# Nanobody contacts on a bacterial acyl carrier protein

## The starting design

The starting design was a 126-residue nanobody (VHH) that could not be placed with confidence on its target, a bacterial acyl carrier protein. All structures and binding effects described here were computed, and none was measured.

Target sequence: MNSMHAEIRSFVVTNFLFGDTSRAPGDADSLLATGVVDSTGVLELVEFLEGDLGVPVADHETVPANLDSIDNIARFVDKKRAGVSA

Starting nanobody: QVQLVESGGGLVQPGGSLRLSCAASGSTSKYSIMGWYRQAPGKQRELVAHITRRGRTKYADSVKGRFTISRDNAKNTVYLQMNSLKPEDTAVYYCNEFYVTPASSNPGGLELYESWGQGTQVTVSS

Co-folded model of the target and the binder:
Amino acid sequence: MNSMHAEIRSFVVTNFLFGDTSRAPGDADSLLATGVVDSTGVLELVEFLEGDLGVPVADHETVPANLDSIDNIARFVDKKRAGVSA
Amino acid sequence: QVQLVESGGGLVQPGGSLRLSCAASGSTSKYSIMGWYRQAPGKQRELVAHITRRGRTKYADSVKGRFTISRDNAKNTVYLQMNSLKPEDTAVYYCNEFYVTPASSNPGGLELYESWGQGTQVTVSS
């Protein structure tokens, strides 16, 4: 299943790594601990989720459990979209 | 296919200013990065500046404080404001756009997708 993880991975590598695929994180790798996303990059992640994926992000939702890996981001998006559909 | 068209190059005195523009036509990725590279005769093409769709920038050390990159996402256009120009800024300036996609035949692999403009000459006269 490729669409959500692939889209998030493409955004992360393009936007934060300026296309350096040799540094691409694994889906479970910490984006903060590996240095892929810095403190200002969290704001860019939120803008990506809200502006490009249509997923509203509340202040209390900007936490590592939701945002600190490609897996976490994908699960967060799935949860938010399921709630919107329901 | 993305097509990039640069404009704004020319001849300018040292200390002068120029503003380069690059318009992208065709389908572009919503995650793409646009930017400027330059190449002087006999030298390698080097990064001048990149800008993400969200406005994150990266500059070559040699241009920090003098050049400013900006982007109009609605027009798919990137701009480079060049101030305090020096003779060593003389080069052909190239616009580019790139993004990374999943490789079609290699699960987990990534593929770079990029486009380049024709270049515009900037000459800072002695």

Residues are numbered sequentially along each chain, without an antibody numbering scheme. Substitutions always refer to the nanobody and its binding loops, CDR1 to CDR3. Each design was made from, and compared with, the best one so far, called the parent.

## CDR1 and the base of CDR3

Design 1 combined Y31E in CDR1 with F98R in CDR3; neither original residue had contacts that could be assigned. It was far superior by the score and became the parent. E31 now lay against target F11, despite the nearby negative charge of target D52, while R98 hydrogen-bonded to the backbone of target F18. Arginine can donate such a bond and phenylalanine cannot, which may have helped fix the pose, although the two substitutions were not separated.

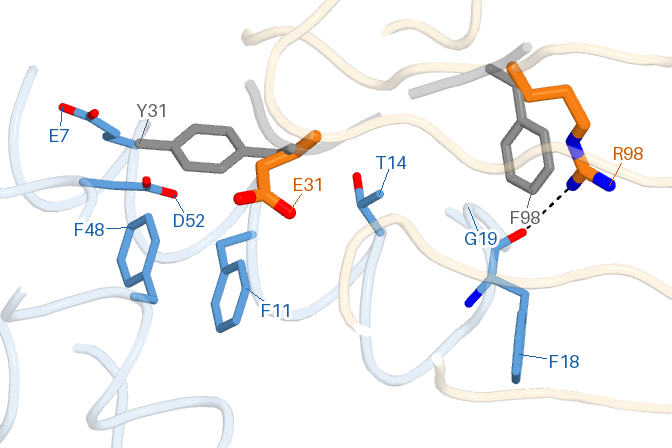
Y31E+F98R near target F11, F18 and D52, with old side chains in gray, new ones in orange and target residues in blue. Here and below, any dashes link polar atoms that lie close in one sampled model; some don't hold up in repeat predictions, and the text doesn't count them.

## CDR2 and its neighbours around target F11 and F18

In design 2, H50Y+R98D altered a CDR2 histidine resting on target F18 and the arginine bonded to that residue's backbone. The pair was predicted to be severely damaging, and the nanobody no longer had a reliable position. Aspartate cannot replace arginine as a donor, and tyrosine may have been too large for the histidine's place.

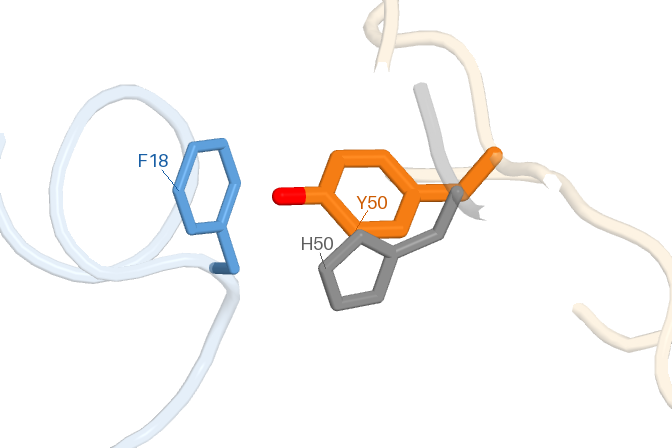
H50Y beside target F18.

R54P+P107V came next. R54 of CDR2 had touched target F11 and F48 and formed salt bridges with target E47 and D52, whereas P107 of CDR3 had no lasting contact. Design 3 was inferior by the score. P54 met only target N15, and V107 remained unengaged. Proline has neither the reach nor the charge of arginine, a plausible cost at this aromatic and acidic patch.

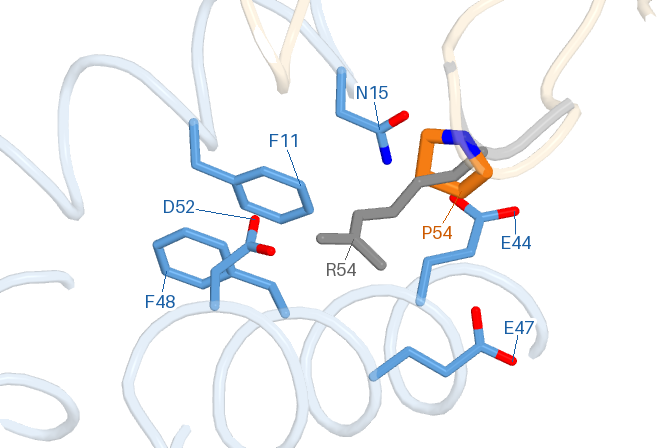
R54P among target F11, N15, F48 and D52.

Design 4 carried K58R alone, at a CDR2 lysine lying against target F18. Conservative as it was, the exchange was predicted to be highly damaging. No dependable pose remained. Since the charge was unchanged, the broader guanidinium group may have fitted poorly, but there were no contacts to confirm this.

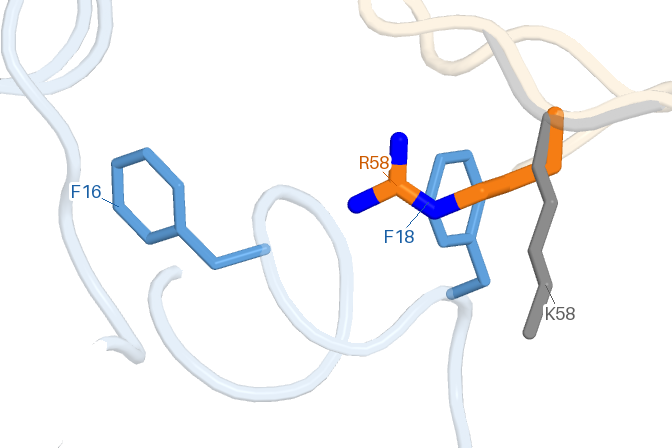
K58R, overlaid on the parent's pose, near target F16 and F18.

H50K+T52R, design 5, replaced two further neighbours of target F18, of which T52 also touched and hydrogen-bonded to target N15. By the score it was far inferior, and its placement was uncertain. Two long cationic chains may have crowded a space suited to compact residues.

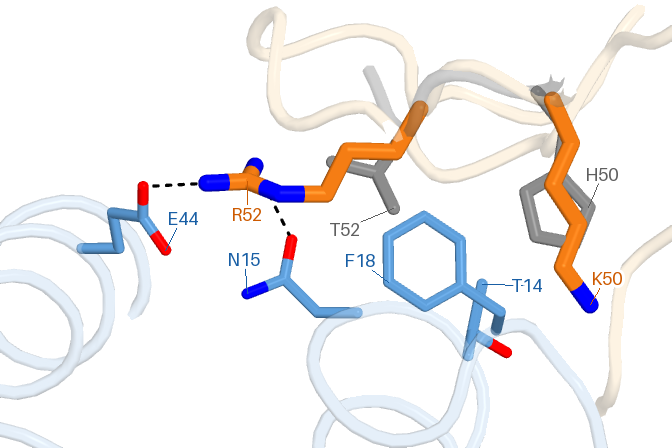
H50K+T52R near target T14, N15, F18 and E44.

## The helical faces and the loop between them

K30, in CDR1, had made no persistent contact with the target, and design 6 changed it to arginine. K30R was predicted to be advantageous and was carried forward in the new parent. R30 lay against target D52 and formed a salt bridge with it, while the backbone of nanobody G108 gained a hydrogen bond to target R9. Arginine's slightly longer reach probably brought the acid within range.

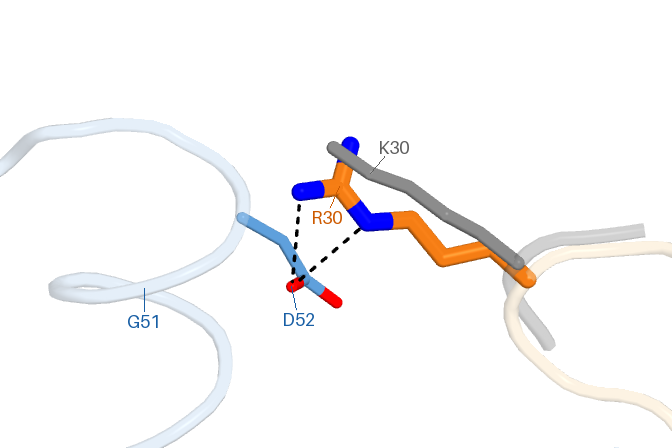
K30R beside target G51 and D52.

Design 7, R54L+T57I, changed the arginine spanning target F11, F48, E47 and D52, along with a CDR2 threonine that only grazed target F18. The pair was predicted to be tolerated, with no net gain, so the parent stayed. L54 contacted target F11, E44 and E47, I57 remained marginal, and nanobody R56 gained packing against target E44. In CDR3, G108 lost its bond to target R9 and L110 its contact with target S10. The salt bridges at position 54 thus seemed dispensable here, perhaps because leucine preserved nonpolar contact.

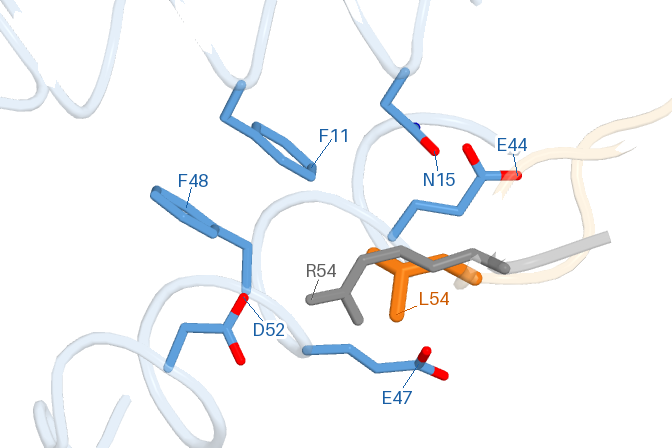
R54L among target F11, E44, E47, F48 and D52.

In design 8, R53G+L110F replaced a CDR2 arginine paired with target D52 and a CDR3 leucine nestled against target R9, S10, V13 and T21. It proved far inferior by the score, with no well-defined pose. Glycine removed a charge pair and may have loosened the loop, while phenylalanine may have overfilled the leucine's site; either could have been responsible.

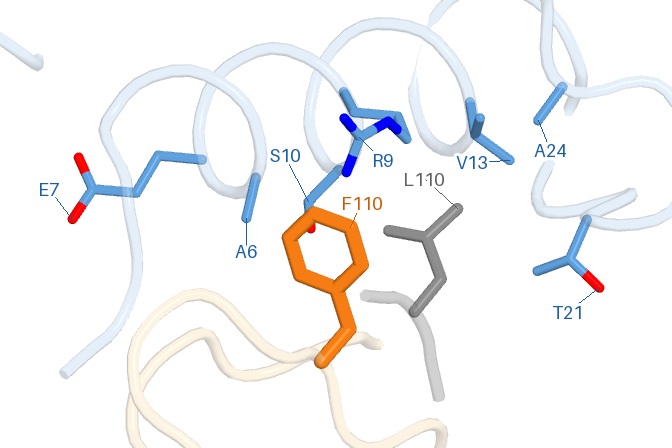
L110F, overlaid on the parent's pose, near target R9, S10, V13 and T21.

## CDR1 and CDR2 along the first helix

E31 sat against target F11 and T14, close to the like charge of target D52. Design 9 restored its tyrosine and again altered the peripheral T57, giving E31Y+T57I. The prediction was of heavy damage, and the complex could not be modelled confidently. Because T57I had been tolerated in design 7, position 31 was the likelier cause.

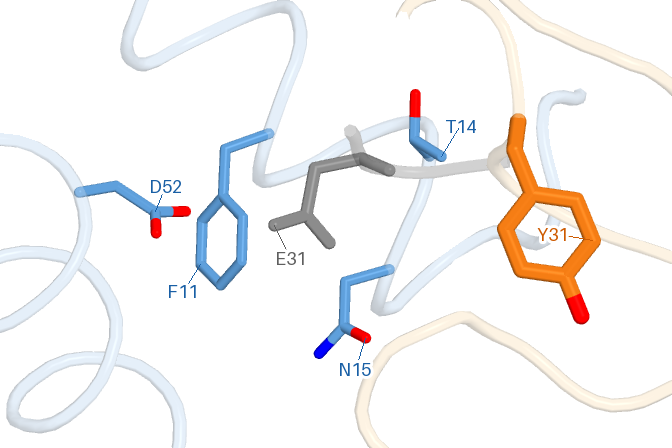
E31Y, overlaid on the parent's pose, near target F11, T14 and D52.

Design 10, E31L+H50D, made the same glutamate hydrophobic and put an acid in place of the histidine touching target F18. It too was far inferior by the score and lacked a settled position. Aspartate is a poor partner for a phenyl ring, so the result could not be attributed to L31 alone.

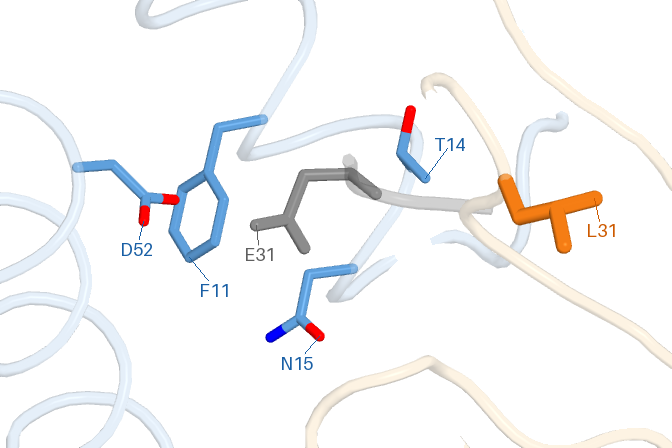
E31L, overlaid on the parent's pose, near target F11, T14 and D52.

T52S+G109N trimmed the threonine contacting target N15 and F18 and enlarged a CDR3 glycine with no stable contact. For this design, the eleventh, the predicted damage was large. S52 kept the hydrogen bond to target N15 but lost the packing against both residues, and N109 found no partner. Nanobody V100 gained a backbone hydrogen bond to target T14, but the links from R98, G108 and L110 to target F18, R9 and S10, respectively, disappeared. The threonine methyl group may have mattered, or the loss of glycine may have reshaped CDR3.

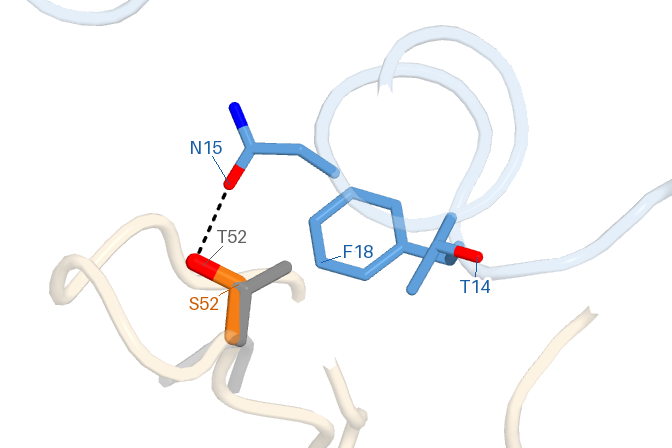
T52S beside target T14, N15 and F18.

Design 12 paired E31H, at the contact with target F11 and T14, with H50Y, at the contact with target F18. It was markedly inferior by the score, and no trustworthy pose emerged. Every replacement of H50 had now coincided with loss of the pose, though always alongside another substitution.

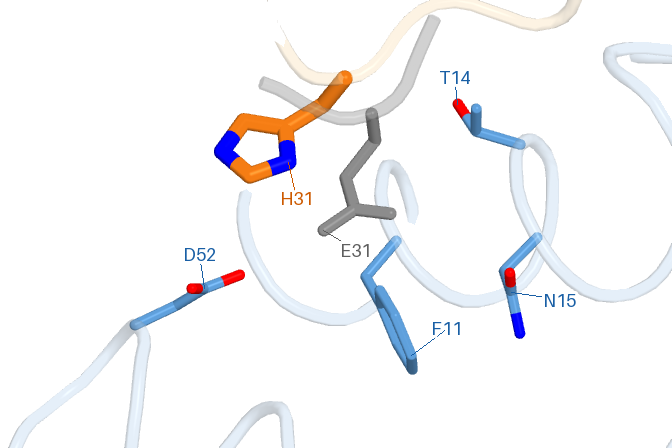
E31H, overlaid on the parent's pose, near target F11, T14 and D52.

## The aromatic residues and their acidic rim

R56 of CDR2 lay across target F16 and F18 and formed salt bridges with target D38 and E44; S104 of CDR3 had no regular partner. Together, R56K+S104F (design 13) were predicted to be strongly damaging. Yet K56 kept all those interactions and added packing against target E44, F104 stayed clear of the target, and the only loss was the bridge from nanobody R54 to target E47. The contacts did not explain so large a decline.

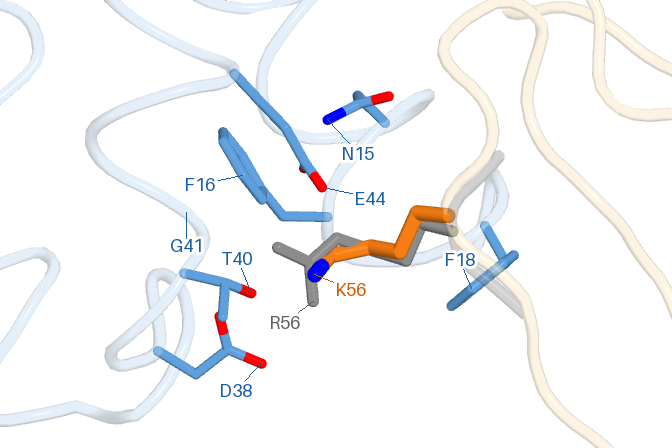
R56K among target F16, F18, D38 and E44.

Design 14, I33V+T57I, shortened a CDR1 isoleucine resting on target T14 and F18 and changed the threonine at the edge of target F18. It was superior by the score, and both substitutions passed into the new parent. V33 kept both contacts, I57 still only brushed the target, and the backbone of nanobody V100 hydrogen-bonded to target T14. The smaller valine may have allowed closer seating, but neither substitution was tested alone, and the same bond had appeared in design 11 without rescuing it.

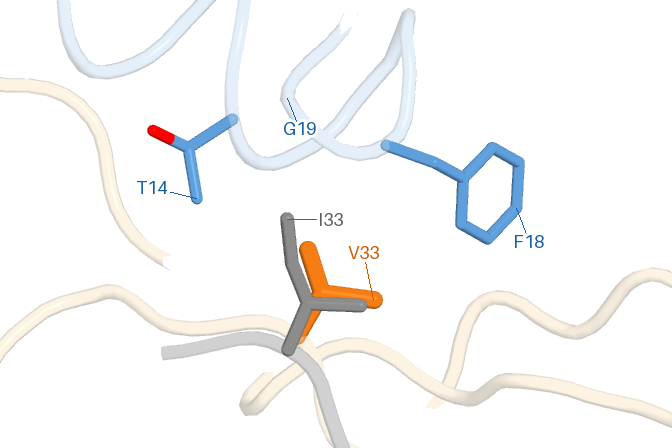
I33V beside target T14, F18 and G19.

In this parent, R54 touched target F11, N15, E44 and F48 and paired with target D52, while E31 still met target F11 and T14. Design 15, E31Y+R54L, was predicted to be damaging. Y31 contacted target F11, F48 and D52, and L54 target F11, E44 and E47. Nanobody R30 gained a bridge to target E7 and packing against target D52, but R53 lost its bridge to the latter. With neither R53 nor position 54 paired to that acid, the added aromatic contact apparently did not compensate.

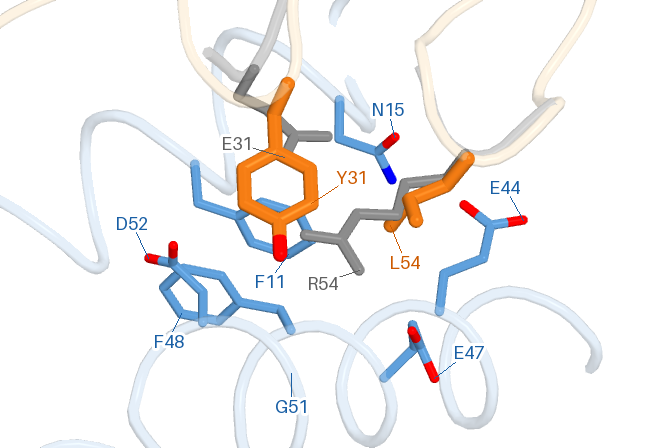
E31Y+R54L among target F11, E44, E47, F48 and D52.

Design 16 combined E31Y, at the same contact with target F11 and T14, with T101A, at a CDR3 residue skimming target S10. The result was far inferior by the score. Y31 hydrogen-bonded to target E7 and lay against target S10, F11, T14 and F48, while A101 stayed marginal. Nanobody R30 gained bonds to target E7 and the D52 backbone, and V100 a backbone bond to target S10, but R53 again lost its bridge to target D52. The bulky ring may have shifted the neighbouring loops; more contacts did not make a better design.

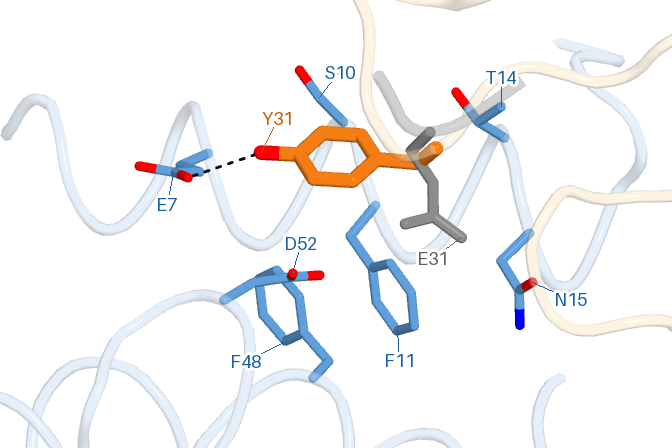
E31Y among target E7, S10, F11, T14 and F48.

R56N, the sole substitution in design 17, addressed the arginine covering target F16 and F18 and bridging target D38 and E44. It was predicted to be damaging. N56 still touched target F18 and hydrogen-bonded to target E44 and the N15 backbone, but both salt bridges and the contact with target F16 were gone. A short, neutral amide probably could not span this site.

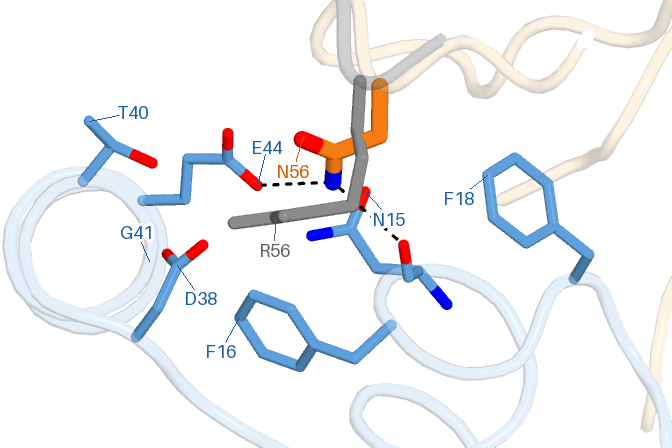
R56N among target N15, F16, F18, D38 and E44.

## The flanks of target T14 and F18

Design 18, E31Y+S32T, changed the glutamate on target F11 and T14 and the adjacent serine, which made slight contact with target T14. By the score it was inferior. Y31 added target F48 to its contacts, and T32 remained peripheral. Nanobody R30 bonded to the backbone of target D52 and V100 engaged target S10 and V13, but R54 lost its packing against target E44 and F48. Tyrosine may have competed with R54 for the phenyl ring.

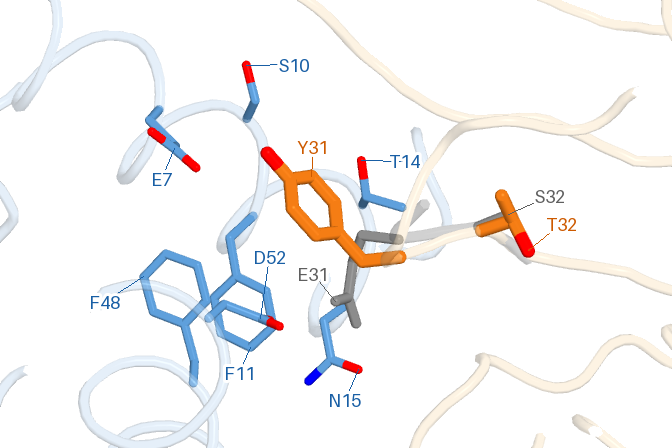
E31Y+S32T near target F11, T14, F48 and D52.

K58L+T101A, design 19, replaced the lysine against target F18 and the threonine at the fringe of target S10. The combination was predicted to be damaging. L58 still touched target F18, A101 stayed marginal, and nanobody V100 and L112 gained contacts with target V13 and G19, respectively. However, R53 lost its bridge to target D52, and R54 its contact with target E44. These losses suggested a small shift of CDR2 that could not be assigned to either substitution.

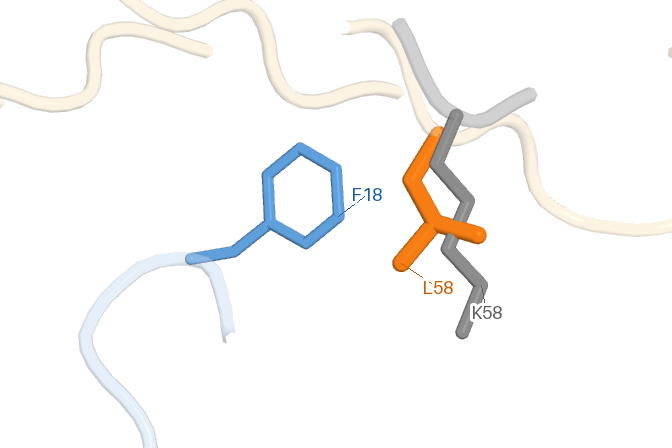
K58L beside target F18.

## The assembled interface

Design 14 was the best overall. With K30R+Y31E+I33V+T57I+F98R, it was far superior to the start by the score, and its predicted interface was moderately confident.

Its sequence: QVQLVESGGGLVQPGGSLRLSCAASGSTSRESVMGWYRQAPGKQRELVAHITRRGRIKYADSVKGRFTISRDNAKNTVYLQMNSLKPEDTAVYYCNERYVTPASSNPGGLELYESWGQGTQVTVSS

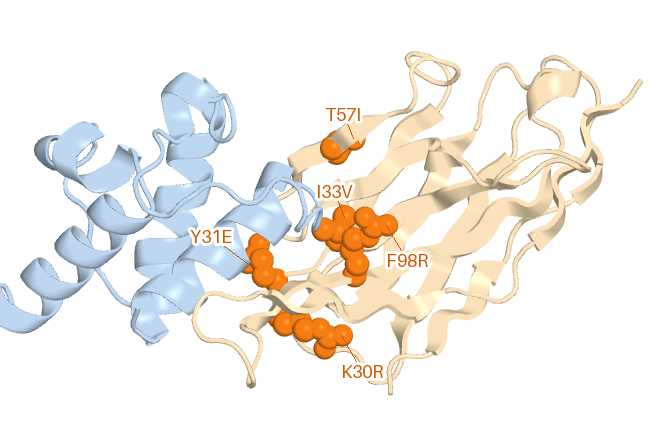
The final complex, with the target in pale blue, the nanobody in pale orange and side chains that differ from the start as orange spheres.

The predictions favored surrounding target F18 with nanobody V33, H50, T52, R56 and K58, while R98 donated a hydrogen bond to its backbone. Position 52 appeared to suit a compact residue able both to pack and to hydrogen-bond to target N15. In CDR3, the nonpolar V100, P102 and L110 covered the first helix and following loop, including target A6, V13 and T21.

At the acidic rim, the predictions favored long cationic side chains: R56 towards target D38 and E44, and R53 and R54 towards target D52, although leucine at 54 was tolerated in one combination. Arginine outperformed lysine at 30, even though its salt bridge did not persist in the final model. Glutamate was preferred at 31 despite the nearby like charge, with the caveat that it was never changed alone.

The clearest substitutions to avoid were K58R and R56N, each predicted to be damaging by itself. Paired substitutions also argued against replacing H50, T52 or R98, putting bulky or hydrophobic residues at 31, and sacrificing the bridge from R53 to target D52 for additional contacts elsewhere.